The target was the DUF302 domain-containing protein from Cuniculiplasma.

Target sequence: MNVEIRIKSKKSFDDLCSEVPKKVSEAGFGVLAEIKTSDVLKSKGYEYAPLRTFEICNPEYASKILNTDIRFESMLPCRIVIKGTKDGSEVIGLLPEAMAGLVGNRDADETMLKVQELVKKIVKNIAE

Starting minibinder sequence: SRREDIEEFLRFFRNQYDDTYEILEILKRDGDGDGDAEDAFRAHRSYLRSLESMIAILEEELS

Structure prediction before any mutation:
């Protein structure tokens, strides 16, 4: 079971970040927030590797998930993280949806599985 | 196994908690910032709460 999908990319941090809204939109999600963590830390005088988080959501899937089990609220919104490295960048999708099968009736909700697969596709498409 | 998968998630979430907590403490120290700083603070605080909830859910499954 994978807690995240993490893919290395030779694209720059800036190029990857610029592609996220388009790739997310093509998958039917929207960007709720772009959290510029490393920029904020640098503005405060701290050295930090490039780091940005995109909170993404499909309202229809989110509604279905919350109607299934309110505990799943803690798994939303979906998060895509871009990190800069020496040789390029990493694109990371957090996959807390995978834990839903561990804590429910052990049957994976169709919606949770769908969201997990869409997040994996989004991450792969961004990193390519 | 199911237990091993739960323990893998717990390790991941606890590491995420520690990392997120460290950043949140830095974001607190400088008081009010611009919109990007406020967004970063709110997002890290919210993620810590989410991590606490997910950890609690998984710990209950092990008990």
């Amino acid at each position: 079971m994978n807690v995240e999908i993490r893919i290395k990319s030779k694209k720059s941090f800036d190029d990857l970040c610029s592609e996220v809204p388009k790739k997310v939109s093509e998958a039917g999600f929207g960007v709720l927030a772009e959290i510029k963590t490393s920029d904020v830390l640098k503005s405060k005088g701290y050295e930090y590797a490039p780091l940005r988080t995109f909170e993404i959501c499909n309202p229809e899937y989110a509604s279905k998930i919350l109607n299934t089990d309110i505990r799943f609220e803690s798994m939303l919104p979906c998060r895509i993280v871009i990190k800069g490295t020496k040789d390029g960048s990493e694109v990371i999708g957090l996959l807390p949806e995978a834990m839903a099968g561990l804590v429910g009736n052990r049957d994976a909700d169709e919606t949770m599985l769908k969201v997990q697969e869409l997040v994996k596709k989004i991450v792969k498409n961004i990193a390519e | 196994s199911r237990r091993e998968d739960i323990e893998e998630f717990l390790r991941f979430f606890r590491n995420q908690y520690d990392d997120t907590y460290e950043i949140l403490e830095i974001l607190k120290r400088d008081g009010d910032g611009d919109g990007d700083a406020e967004d970063a603070f709110r997002a890290h605080r919210s993620y810590l709460r989410s991590l606490e909830s997910m950890i609690a859910i998984l710990e209950e499954e092990l008990s």

All structures and binding effects described here were computed, and none was measured.

## Variant 1

R2N/F9Y/D36L was predicted to bind much more weakly than the starting design, which remained the baseline. The binder's Y9 hydrogen-bonded to the backbone of target N2 and L95 but gave up the phenylalanine's contacts with target M99 and L102. Binder position 2 also let go of L102, while L36 settled against target K36. Lost hydrophobic packing may have outweighed the new hydrogen bonds, although no edit could be blamed individually.

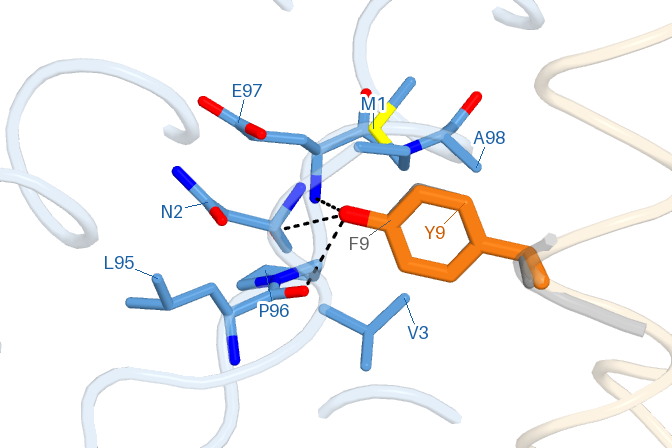
F9Y beside target M1, N2, V3, L95 and A98, with the old side chain in gray, the new one in orange and target residues in blue. The close-ups each come from a single predicted structure, whose polar contacts are dashed; the description keeps to bonds found in a majority of the models.

## Variant 2

Predicted affinity was lower with E8G/F9L/D30N. Leucine at binder position 9 kept target M1, V3, M99 and L102 but no longer reached A98, and N30 lay against target K44 as the aspartate had. Binder E8 had little contact to lose, so any cost of glycine probably came from loosening the first helix.

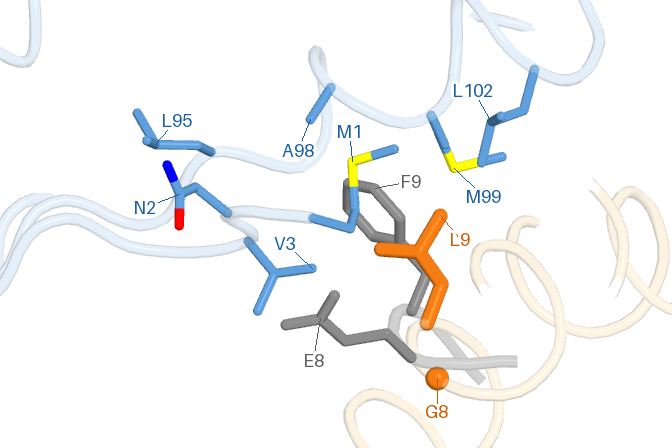
F9L and E8G near target M1, V3, A98, M99 and L102.

## Variant 3

R2K/E8D left predicted affinity essentially unchanged and was not kept. Lysine reproduced the arginine's packing and backbone hydrogen bond with target L102, while the shorter aspartate lost only a glancing contact with target M1 and V3. Both edits conserved charge, which may explain their tolerance.

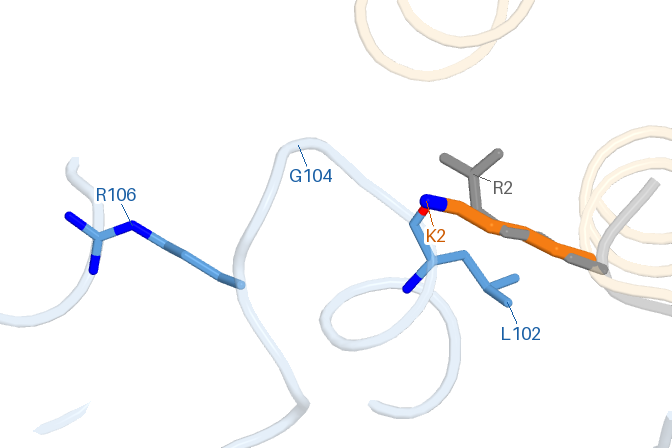
R2K beside target L102, G104 and R106.

## Variant 4

L27Y/D36S was predicted to destabilize the complex severely. In the baseline, binder L27 had grazed target V40, L41 and K44, and binder D36 had grazed target K36 and V40. The variant could not be placed reliably on the target, so its contacts offered no explanation.

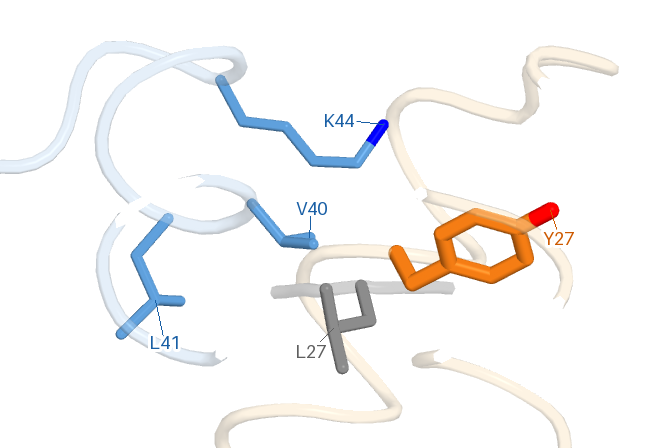
L27Y with target V40, L41 and K44.

## Variant 5

With D5Y/L58F/E61M, predicted affinity was far lower. Binder Y5 added target A98 to its contacts with M1 and L102, F58 stayed on target M99, and binder position 61 moved from target V103 to L102. Elsewhere, binder I23 lost target L41 and D30 gained a hydrogen bond to target Y46. These modest shifts did not account for so large a drop.

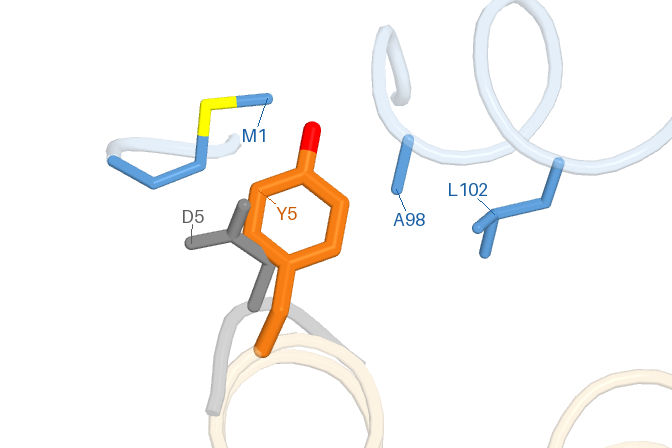
D5Y next to target M1, A98 and L102.

## Variant 6

A40P/S50A was predicted to bind more weakly. Proline sat against target I35, T37 and V40, where alanine had made little contact, and binder A50 stayed on target S74. Binder E38 picked up target A33 and E34, but I23 lost target T37 and L41. Proline restricts the backbone and may have shifted the second helix, trading contacts in one place for those in another.

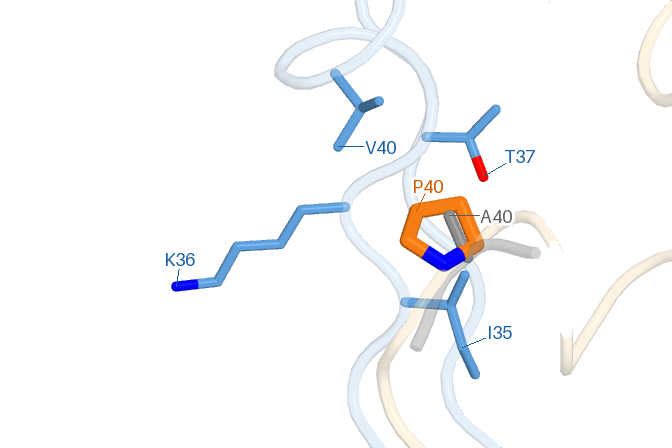
A40P among target I35, K36, T37 and V40.

## Variant 7

I26L/A43G/I57M was predicted to bind more tightly and became the baseline. Binder L26 kept target L41 and Y46, G43 largely withdrew from target I35, and M57 held target R71 and M99 while losing V103.

The gains appeared at unedited positions. Binder L27 packed against target V40, D36 formed a salt bridge with target K36, and H44 hydrogen-bonded to target T37. Removing a methyl group at 43 and two β-branched side chains may have let the helices seat better, but the contributions could not be separated.

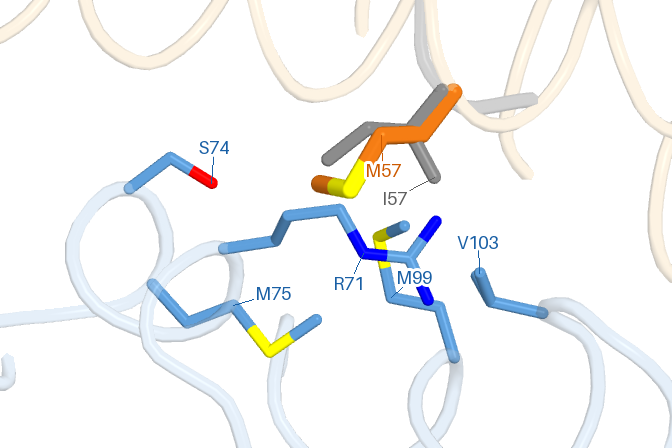
I57M beside target R71, S74, M75, M99 and V103.

## Variant 8

E8M/S46R was predicted to stabilize the complex further, and both edits joined the baseline. Where glutamate had only brushed target M1, methionine packed against M1 and V3, a flexible nonpolar chain meeting two nonpolar partners. On the second helix, binder S46 had scarcely reached target R79, whereas the long, positive arginine formed a salt bridge with target E55. Either interaction, or both, could have supplied the gain.

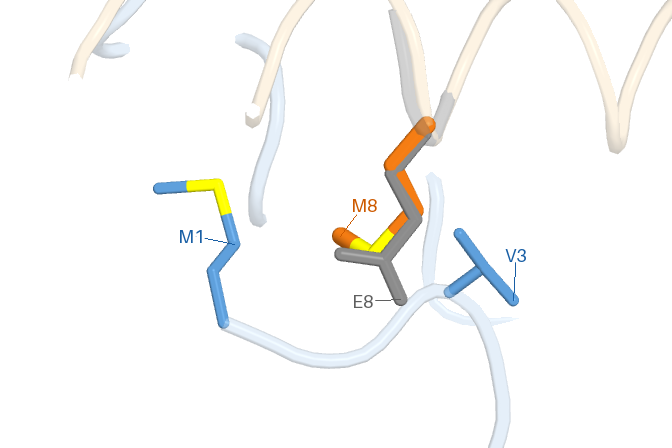
E8M next to target M1 and V3.

## Variant 9

A40V/M54I had lower predicted affinity than the new baseline. Valine enlarged the alanine's faint contact to cover target I35, K36, T37 and V40, but binder H44 lost its hydrogen bond to T37, and binder L27 and M8 lost target V40 and V3, respectively. Isoleucine at 54 kept target S74 and M99 but missed M75, suggesting that methionine's longer reach mattered.

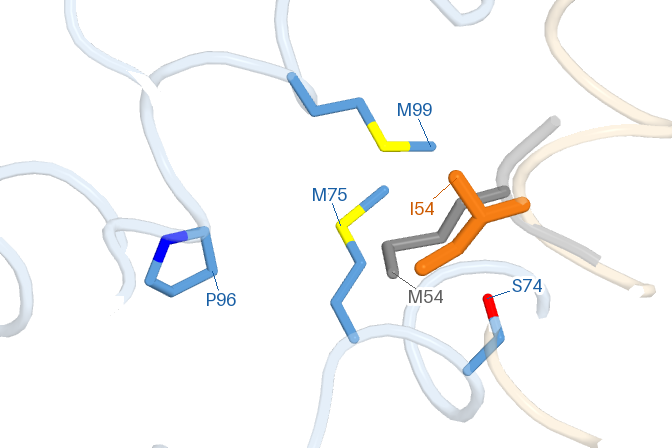
M54I near target S74, M75, P96 and M99.

## Variant 10

E38M/A40V/L58F was predicted to destabilize the complex. Binder position 38 made no lasting contact before or after, valine again covered the patch around target I35, and F58 added target L102 to M99. Meanwhile, binder L27 lost target V40 and Y47 lost target L94, so the added bulk may have displaced existing packing.

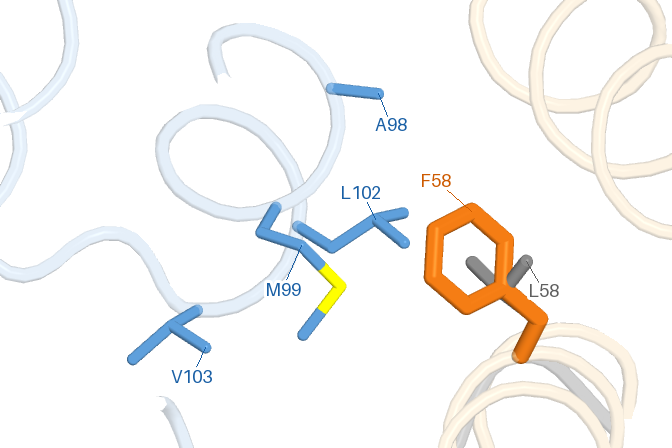
L58F beside target A98, M99, L102 and V103.

## Variant 11

For M8S/M57L/L58F, the prediction was weaker binding. The small, polar serine abandoned target M1 and V3. Binder F58 spread across target M99, L102 and V103, while L57 exchanged M99 for V103 and binder M54 also lost M99. Thinner coverage of either hydrophobic patch could explain the decline.

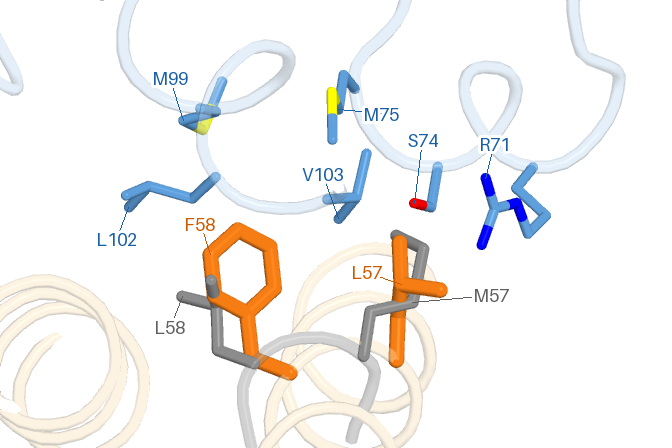
M57L and L58F near target R71, M99, L102 and V103.

## Variant 12

A37V/A40V was predicted to bind about as tightly as the baseline, which stayed in place. Both valines packed against target V40, and the one at position 40 also met target I35, K36 and T37. Binder L27 moved from target V40 to K44, and the hydrogen bond from binder H44 disappeared, so gains and losses may have cancelled. This tolerance of A40V cast suspicion on its companion edits in variants 9 and 10.

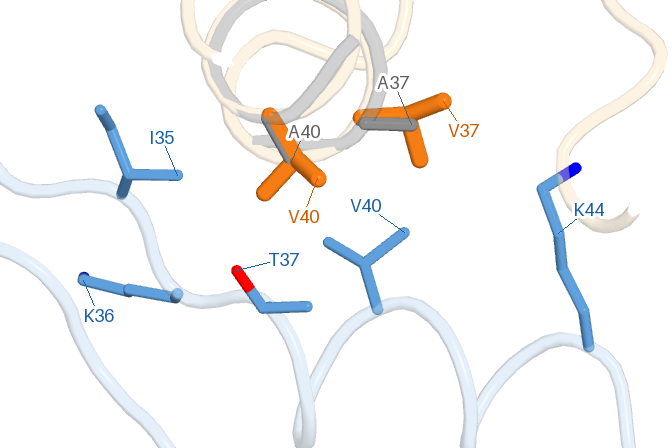
A40V and A37V with target I35, K36, T37, V40 and K44.

## Variant 13

Predicted affinity fell with M54I/L58F. Isoleucine again failed to reach target M75. Binder F58 added target A98 and L102, and binder E61 also reached L102, but binder R2 and D5 lost their hold on it. The larger ring may have competed with the first helix for the same surface.

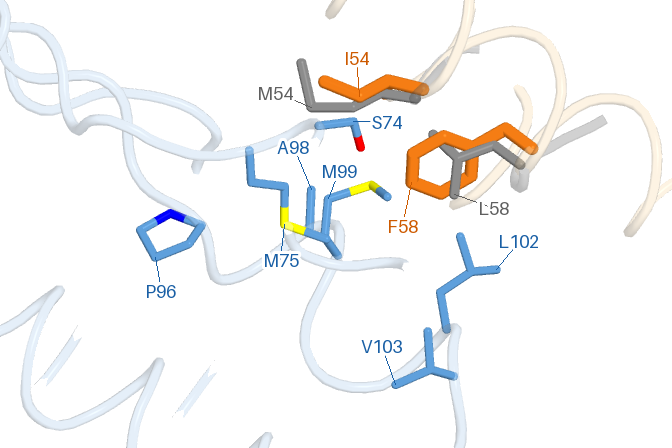
M54I and L58F beside target S74, M75, A98, M99 and L102.

## Variant 14

F9L/L27F/G31D was predicted to bind more weakly. Binder L9 lost target L102, and neighboring M8 lost target V3. Binder F27 merely matched the leucine's contacts with target V40 and L41. In the loop, D31 made no stable contact, though binder D30 gained a salt bridge with target K44, which apparently did not compensate for the other changes.

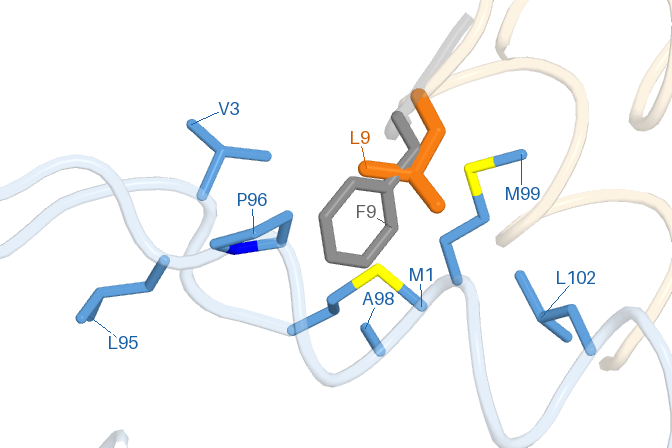
F9L among target M1, V3, A98, M99 and L102.

## Variant 15

F13A/D30Q/D36G sharply lowered predicted affinity. Removing the binder's F13 ring ended its packing against target M99; binder M57 also left M99 for V103, M54 lost target M75, and I23 lost target T37. Binder Q30 gained contact with target K44, while position 36 remained peripheral. Disruption around M99 was a plausible cause, though glycine might also have weakened the second helix.

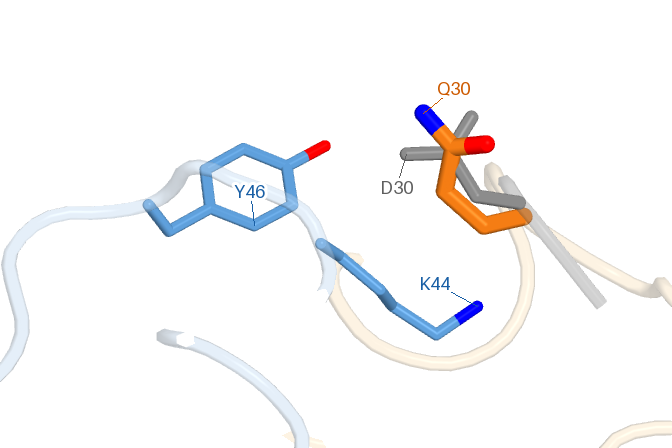
D30Q next to target K44 and Y46.

## Variant 16

R2L/A40G was predicted to destabilize the complex greatly. Leucine still lay against target L102 but could not donate the arginine's hydrogen bond to its backbone. Glycine lost the alanine's light touch on target V40, and binder M8 lost target V3. These were small changes for such a loss, and glycine's poor helix propensity may have contributed.

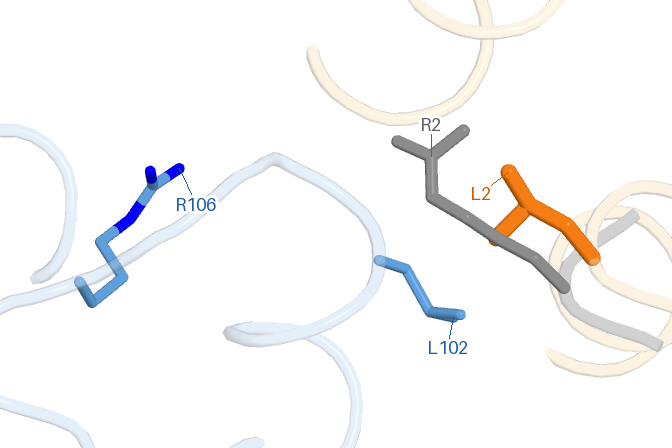
R2L beside target L102 and R106.

## Variant 17

M8F/L27Q/E61M gave much lower predicted affinity. The replaced residues had packed at three sites: binder M8 on target M1 and V3, L27 on target V40 and L41, and E61 on target V103. No dependable binding arrangement emerged, leaving the cause open. Variant 4, the earlier such case, had also put a polar group at position 27.

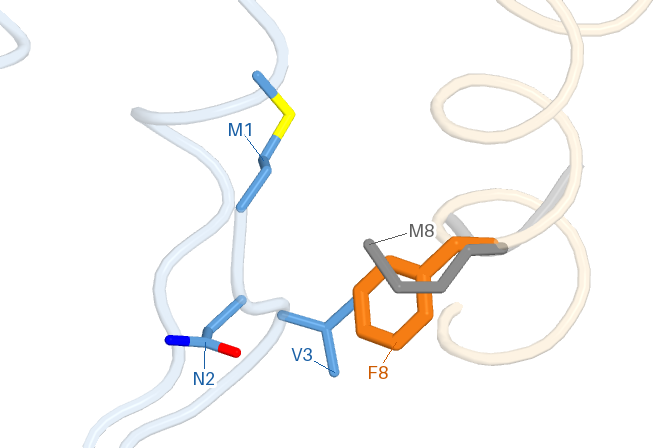
M8F, laid onto the earlier design's pose, near target M1, N2 and V3.

## Variant 18

R2E/A37Q made no appreciable difference to predicted affinity and was not adopted. Binder E2 kept the packing against target L102 but lost the hydrogen bond. Binder Q37 made fuller contact with target V40, and the backbone of binder L27 hydrogen-bonded to target K44. Unless those gains masked a cost, neither positive charge nor the hydrogen bond was essential at position 2, which made A40G the likelier problem in variant 16.

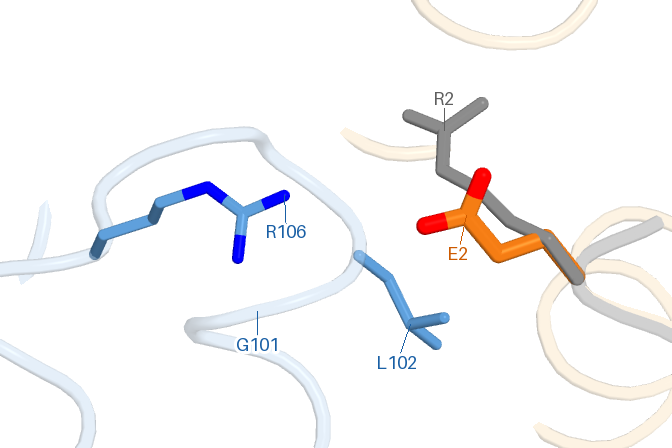
R2E beside target G101, L102 and R106.

## Variant 19

With D5E/F9A, predicted affinity stayed about level, and the baseline was retained. Alanine gave up nearly all of the phenylalanine's broad packing. However, binder E5 traded target L102 for a hydrogen bond to the backbone of target M1, F12 reached target E4, and L58 reached L102. These contacts may have compensated, so an aromatic ring at position 9 did not appear indispensable.

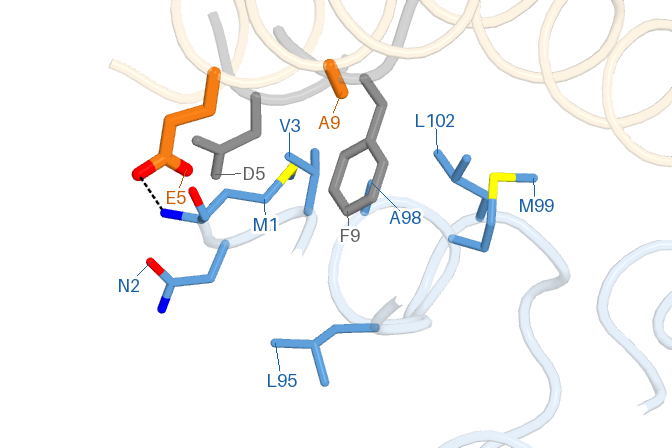
F9A and D5E near target M1, V3, A98, M99 and L102.

## The final design

The best design was variant 8, which carried E8M/I26L/A43G/S46R/I57M and was predicted to bind more tightly than the start, with a confidently modelled interface.

Final sequence: SRREDIEMFLRFFRNQYDDTYEILELLKRDGDGDGDAEDAFRGHRRYLRSLESMIAMLEEELS

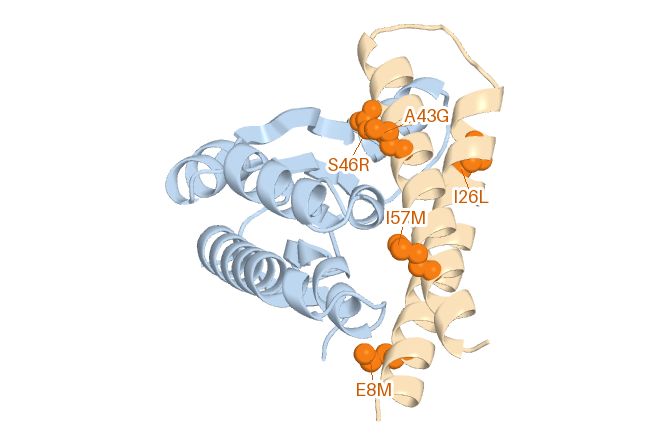
The whole final complex, with the target in pale blue, the binder in pale orange and side chains that differ from the start as orange spheres.

## What the predictions favored

The predictions favored nonpolar coverage of target M1, V3, M99 and L102, supplied by binder I6, M8, F9, F12 and F13 on the first helix and M54, M57 and L58 on the second. Methionine at 54 reached target M75 where isoleucine did not. A second patch, target V40, L41 and Y46, was served by binder leucines at 26 and 27. The favored polar contacts were a long, positive side chain at 46 facing target E55, binder H44 hydrogen-bonded to target T37, and serines at 50 and 53 hydrogen-bonded to target S74.

Because edits always came in groups, the cautions were associations. Predicted affinity was lower in every variant containing L58F, M54I, E61M or F13A, any replacement of binder L27 or D36, or glycine or proline at 40. Leucine and tyrosine at 9 also accompanied losses, although alanine was tolerated alongside D5E, and position 2 accepted either charge. Extra bulk that made new contacts often coincided with losses nearby, so the predictions favored additions that left the packing of both helices largely intact.